# Minibinder variants against an actinomycete polyketide cyclase family protein

The target was a polyketide cyclase/dehydrase/lipid transport protein from Actinomycetes, possibly a single domain of it.

Target sequence: MSGAQHTLVGQLPVALPPDETFGLFTPRGEERWVAGWRPRFPVGTGDDSAPGTAFETDSHGERTIWVVVGREPGRRVSYARVTPGSRAGIVTVEVSGDGQGGSTVRVTYELTALTPEGEGPLREFAVGYPDFLRSWEAEISRHLGSRPPNAAAR

The site spanned helices, strands and loops, including the target's V34–R40 loop, its D58–R63 segment and the helical surface from P121 to R142. The binder had 92 residues.

Starting binder: GDEEKEEILYLAIEDLEHILDFFVENYKLTKKTEKKIKKKVKKLIKEAKKVFKEAIENGLSEDELRKKFVKIFSKLKDFLKKLLGNVPIFFH

In silico complex, binder last:
Amino acid sequence: MSGAQHTLVGQLPVALPPDETFGLFTPRGEERWVAGWRPRFPVGTGDDSAPGTAFETDSHGERTIWVVVGREPGRRVSYARVTPGSRAGIVTVEVSGDGQGGSTVRVTYELTALTPEGEGPLREFAVGYPDFLRSWEAEISRHLGSRPPNAAAR
Amino acid sequence: GDEEKEEILYLAIEDLEHILDFFVENYKLTKKTEKKIKKKVKKLIKEAKKVFKEAIENGLSEDELRKKFVKIFSKLKDFLKKLLGNVPIFFH
Repeated sequence: MSGAQHTLVGQLPVALPPDETFGLFTPRGEERWVAGWRPRFPVGTGDDSAPGTAFETDSHGERTIWVVVGREPGRRVSYARVTPGSRAGIVTVEVSGDGQGGSTVRVTYELTALTPEGEGPLREFAVGYPDFLRSWEAEISRHLGSRPPNAAAR
Repeated sequence: GDEEKEEILYLAIEDLEHILDFFVENYKLTKKTEKKIKKKVKKLIKEAKKVFKEAIENGLSEDELRKKFVKIFSKLKDFLKKLLGNVPIFFH
């Protein structure tokens, strides 16, 4: 039955101050650490995470349409996303300080299967969500470990 | 139409190449491992072109073509997991 819904919440640490951490979760910021992430903006933009910004990804044979639906700079960004014939929903990334100079990042996916064909991928994603976020932590850590240690250059 | 299917092929090839470049640039790969990944990506690009030609010849829909490309990317994911370990490449 189409219409299956999942709300998936988790968090990961990032060893950067909140403003810098936030920059990893903008559409262009994710290119630095997400393999296969390649946002395309049909209307050119100087501010890739401004509310109302639309972009597309065509990943792994799936076309997804994205719209930034909210932003609190340095703290929160939310995206609506639609993968036609599969699933749609909201992705929200919230960044807060961890009291130690780093950040805690809370990631929420609220997704609904749009078709029977979307139910399997969505359920697999839901079952694997903790591992999915651990992979984000690992990929971000690899990215940060390759950066120069100069804080003023960031 | 055929123009949309050509765009789907073009984007799939770019995505395959972008994934290759990501691992070459961001992982510390041996030359041997890098060569294996390059060879696999080249093979999958040839497969995508073959699948595209068959889709045109047989009148497959754009959705059917995309489903075939999802399988091609699943092959790449499985290959990379076997070669490099559990590497999560593909989610938002």

Initially, the binder's first helix lay along the target's V34–R40 loop, its third helix met target D58, H60 and G61, and its tail reached target E30, H60 and several aromatic residues. All structures and outcomes here were computed, and none was measured. Each variant was made from, and compared with, the parent sequence, meaning the best design up to that point. All changes were in the binder.

Variant 1. P88E, in the tail loop, was far inferior by the score. The proline had only grazed target S135, yet the variant could not be placed reliably on the target. Proline restricts the backbone, so it may have held the tail in shape.

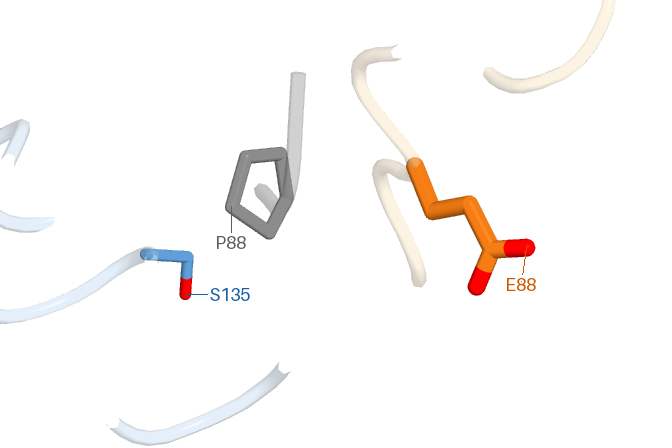
P88E overlaid on the parent pose near target S135, with the old side chain gray, the new one orange and target residues blue. Throughout, dashed lines are the polar contacts of just the one model drawn; the text goes by what most predictions agree on, which may be fewer bonds.

Variant 2. N26V, in the first helix, scored far below the parent sequence. Asparagine had made only marginal contact with target R142, and valine gave no dependable pose. So light a contact did not explain the loss.

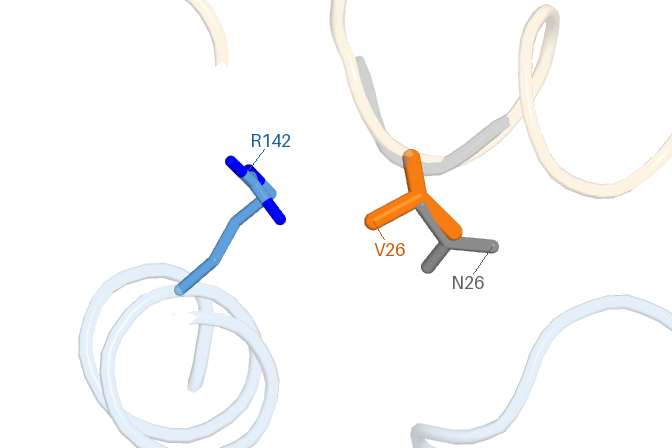
N26V overlaid on the parent pose near target R142.

Variant 3. F90E, in the tail, proved far inferior by the score. F90 had rested against target H60 and hydrogen-bonded to it through its own backbone. With glutamate no convincing complex emerged, suggesting that the ring helped seat the tail.

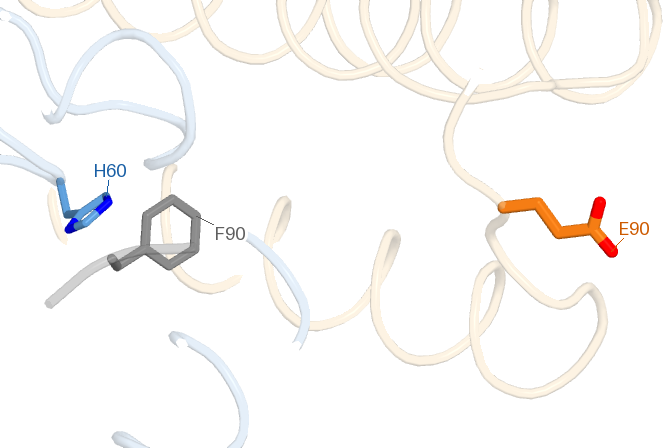
F90E overlaid on the parent pose near target H60.

Variant 4. E25R and N26Y, both in the first helix, were together superior by the score and were carried forward. E25 had lacked a steady partner, while arginine sat near the like-charged target R142. Y26 packed against target A138, replacing asparagine's faint touch on R142. The pose shifted: binder L11 gained target R38, D15 packed on H60, H18 moved from R38 to A35, and F22 left W33 and V34. Neither change could be credited alone.

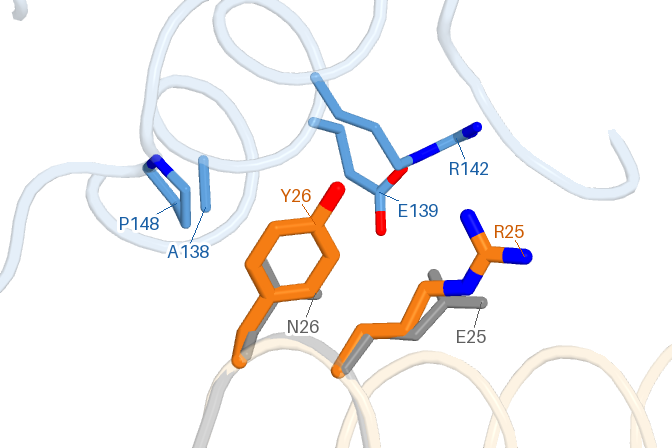
E25R and N26Y near target A138, E139, R142 and P148, with the old binder overlaid on the new pose.

Variant 5. L11T in the first helix, with F69H in the third, was inferior by the score. Leucine had covered target R38 and D58, but the shorter threonine reached only D58. Either residue at 69 just brushed target G61. In the shifted pose, binder I89 met target F132, while D15 lost its packing on H60 and H18 left A35. Reduced coverage at 11 was a plausible, unisolated cause.

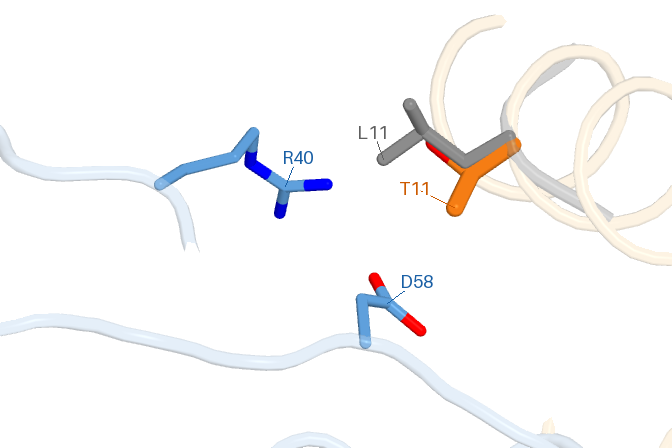
L11T near target R40 and D58, with the old binder overlaid on the new pose.

Variant 6. The score rated R25E, P88H and H92A together as far inferior. R25 had lain near target R142, and P88 against D131. The terminal H92 had nestled among target V34, W37, F132 and W136, with a backbone hydrogen bond to S59. No replacement kept a steady contact, and the binder took a different pose. Removing the H92 ring probably mattered, though this was not tested alone.

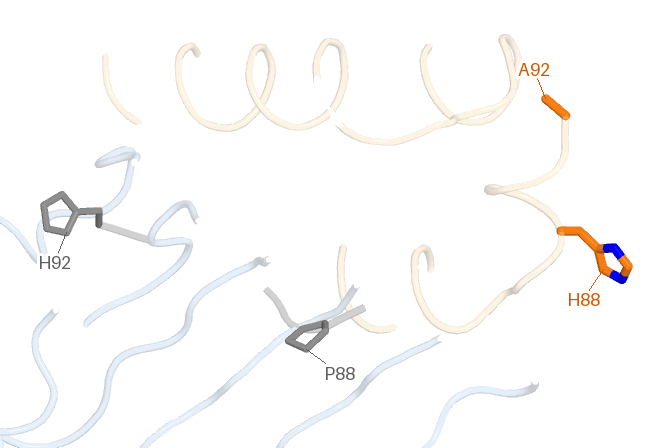
H92A and P88H, with the old binder overlaid on the new pose and no target residue close enough to draw.

Variant 7. Y26H was superior by the score and gave the new parent sequence. Histidine kept tyrosine's packing on target A138 and added packing and a hydrogen bond with E139. Binder R25 also settled against target R142. The smaller ring apparently put a hydrogen-bond donor within reach of the carboxylate.

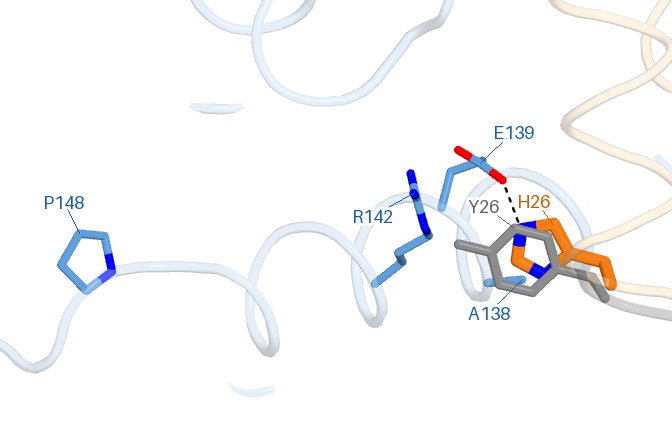
Y26H near target A138, E139, R142 and P148.

Variant 8. L11Q with D15Y, both in the first helix, came out far inferior by the score. L11 had packed on target R38 and D58. D15 had formed a salt bridge with R38, lain against H60 and hydrogen-bonded to its backbone. No reliable pose remained. Tyrosine could not supply that charge pairing, but the glutamine may also have contributed.

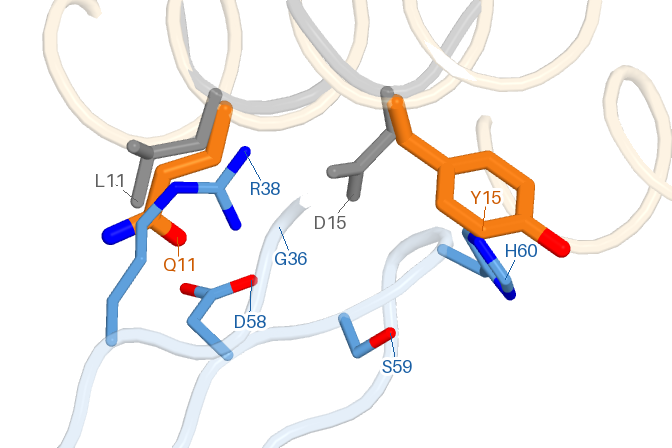
L11Q and D15Y overlaid on the parent pose near target G36, R38, D58, S59 and H60.

Variant 9. L11Y, with N86K and I89D in the tail, was superior by the score, and all three were kept. Tyrosine preserved leucine's packing on target R38 and D58, adding a backbone hydrogen bond with R38 and a hydrogen bond to R40. Binder E7 gained a salt bridge to R40. K86, like asparagine, only skimmed target V127 and D131, while D89 lay against target F125 where isoleucine had no steady contact. A large ring with a polar tip seemed suited to the charged patch around position 11, although its share of the gain was unknown.

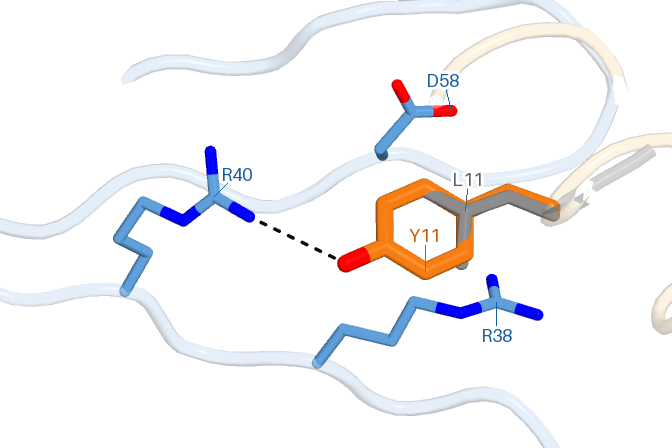
L11Y near target R38, R40 and D58.

Variant 10. H26Y was far inferior by the score. Tyrosine still touched target A138 but gave up both contacts with E139. Also lost were binder R25's salt bridge to E139, Y11's backbone hydrogen bond with R38 and P88's packing on D131. This reversal of variant 7 again pointed to histidine as the better partner for E139.

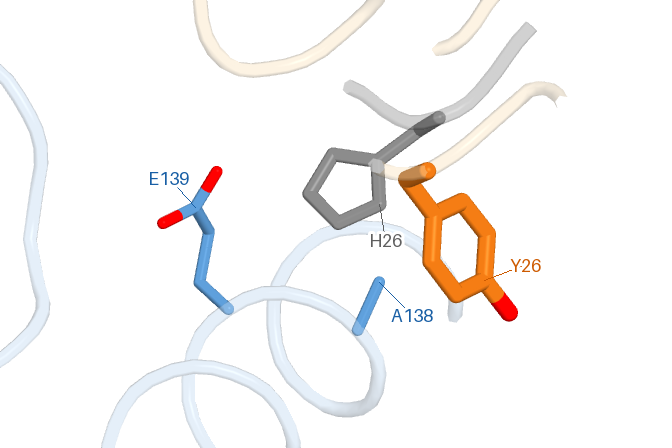
H26Y near target A138 and E139.

Variant 11. E7W in the first helix and R66D in the third left the design far inferior by the score. E7 had paired with target R40. R66 had paired with target D58, hydrogen-bonded to the G61 backbone and packed on G61 and R63. The variant had no trustworthy placement. Both salt bridges were removed, and aspartate would be expected to repel D58.

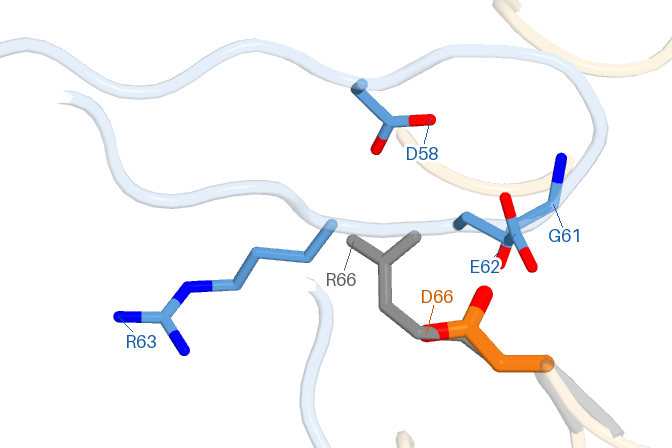
R66D overlaid on the parent pose near target D58, G61, E62 and R63.

Variant 12. E7I with F73L, the latter in the third helix, scored as far inferior. Isoleucine could not replace the salt bridge to target R40, and leucine lacked the ring that had leaned on target H60. Either loss might have explained why no dependable complex was predicted.

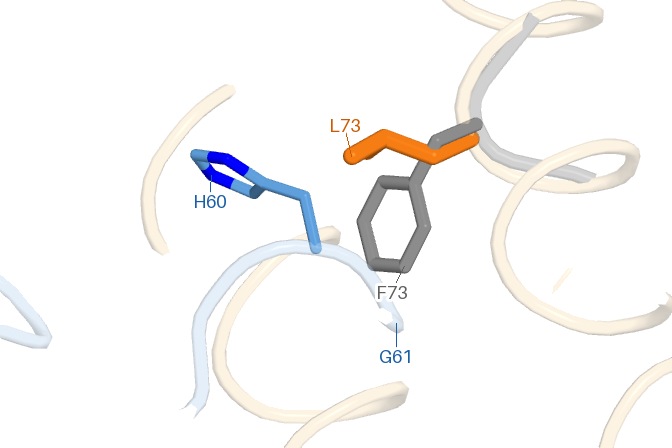
F73L overlaid on the parent pose near target H60 and G61.

Variant 13. H18N, in the first helix, was about level by the score and was not adopted. Asparagine retained the packing on target A35 but dropped histidine's hydrogen bond to the G36 backbone, which therefore appeared dispensable.

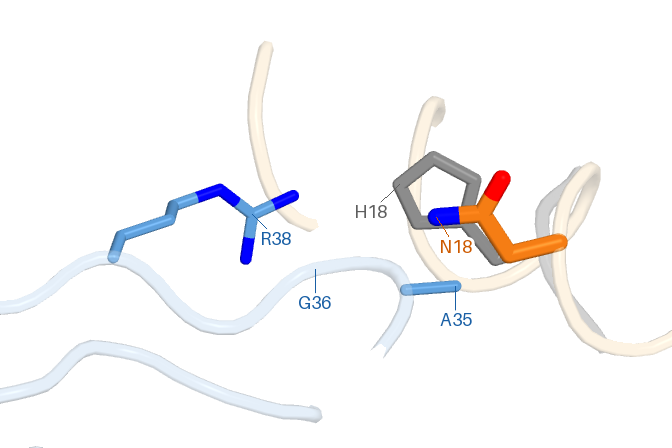
H18N near target A35, G36 and R38.

Variant 14. D89L was far inferior by the score. Aspartate had lain against target F125, whereas leucine, like the original isoleucine, found no steady partner. Binder Y11 lost its backbone hydrogen bond with R38, F22 left E139, and R66 lost its bond to the G61 backbone. A greasy side chain might seem the natural match for phenylalanine, but the short, polar aspartate perhaps favored a better tail conformation.

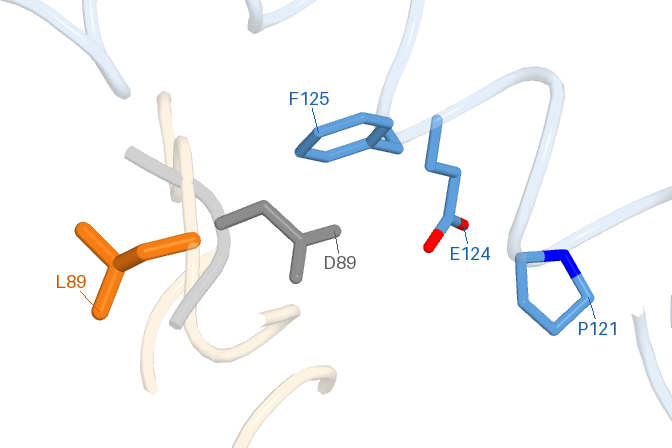
D89L near target P121, E124 and F125.

Variant 15. For F69Y, the score was far inferior. Both rings made only glancing contact with target G61, so the interface did not account for the result. The added hydroxyl may have disturbed the binder's own packing.

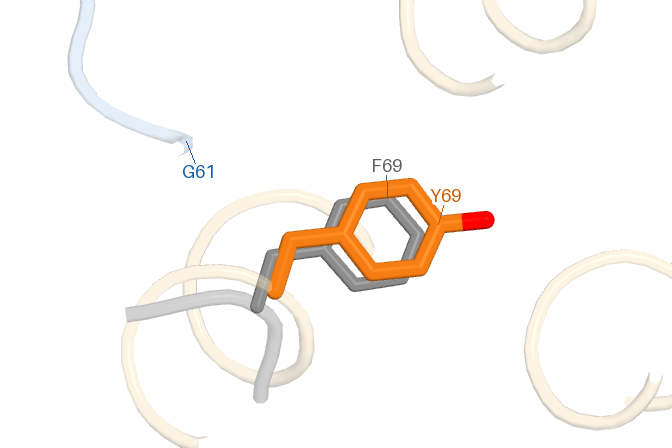
F69Y near target G61.

Variant 16. D15E, R25I and R66D were jointly far inferior by the score, with no reliable pose. D15 had engaged target R38 and H60, R25 had met E139 and R142, and R66 had bridged to D58. Glutamate kept the charge but lengthened the reach, isoleucine removed a charge, and aspartate reversed one. Their effects could not be separated.

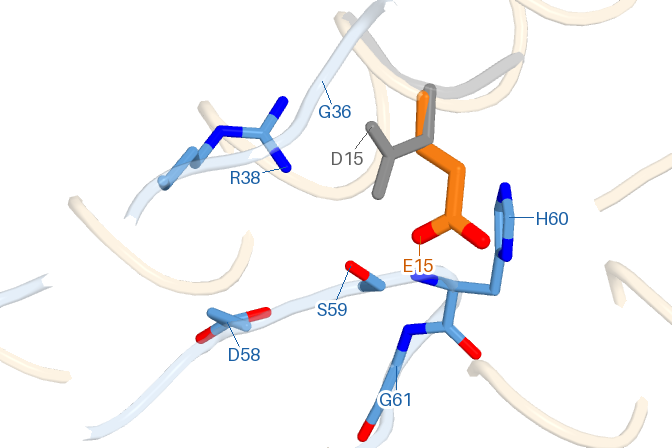
D15E overlaid on the parent pose near target G36, R38, D58, S59, H60 and G61.

The best design overall was variant 9, carrying L11Y, E25R, N26H, N86K and I89D. It was far superior to the start by the score, and its interface was predicted with confidence.

Final binder: GDEEKEEILYYAIEDLEHILDFFVRHYKLTKKTEKKIKKKVKKLIKEAKKVFKEAIENGLSEDELRKKFVKIFSKLKDFLKKLLGKVPDFFH

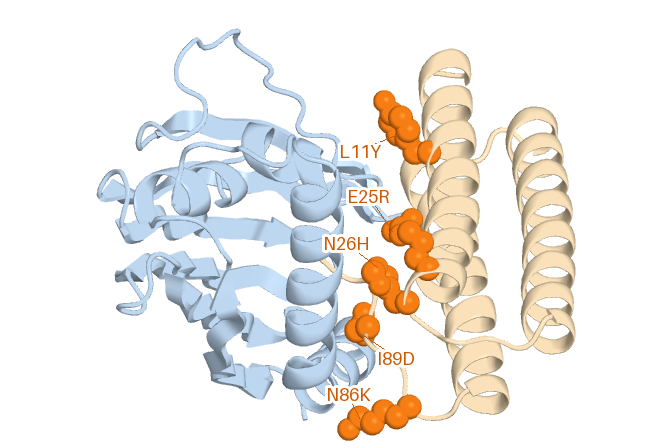
The final complex, with the target pale blue, the binder pale orange and side chains that differ from the start as orange spheres.

The predictions favored a binder that matched the target's charges and surrounded its H60. Single changes gave the clearest support for histidine at binder position 26, hydrogen-bonding to target E139, and for phenylalanine at 90, against H60. They also supported proline at 88, aspartate at 89 and phenylalanine at 69. Valine or tyrosine at 26, glutamate at 88 or 90, leucine at 89 and tyrosine at 69 were disfavored, while position 18 tolerated asparagine.

Combined changes gave weaker support for acidic residues at 7 and 15 facing target R40 and R38, tyrosine at 11 across R38, R40 and D58, and arginines at 25 and 66 facing E139 and D58. They also suggested keeping the F73 ring on H60 and the terminal H92 among target E30, V34, W37 and W136. Binder E14 paired with target R38, and K77 and K81 with E124, but these were never varied. Overall, the predictions favored preserving the salt bridges and the tail's ring contacts, and avoiding hydrophobic or oppositely charged replacements at the charge-paired positions.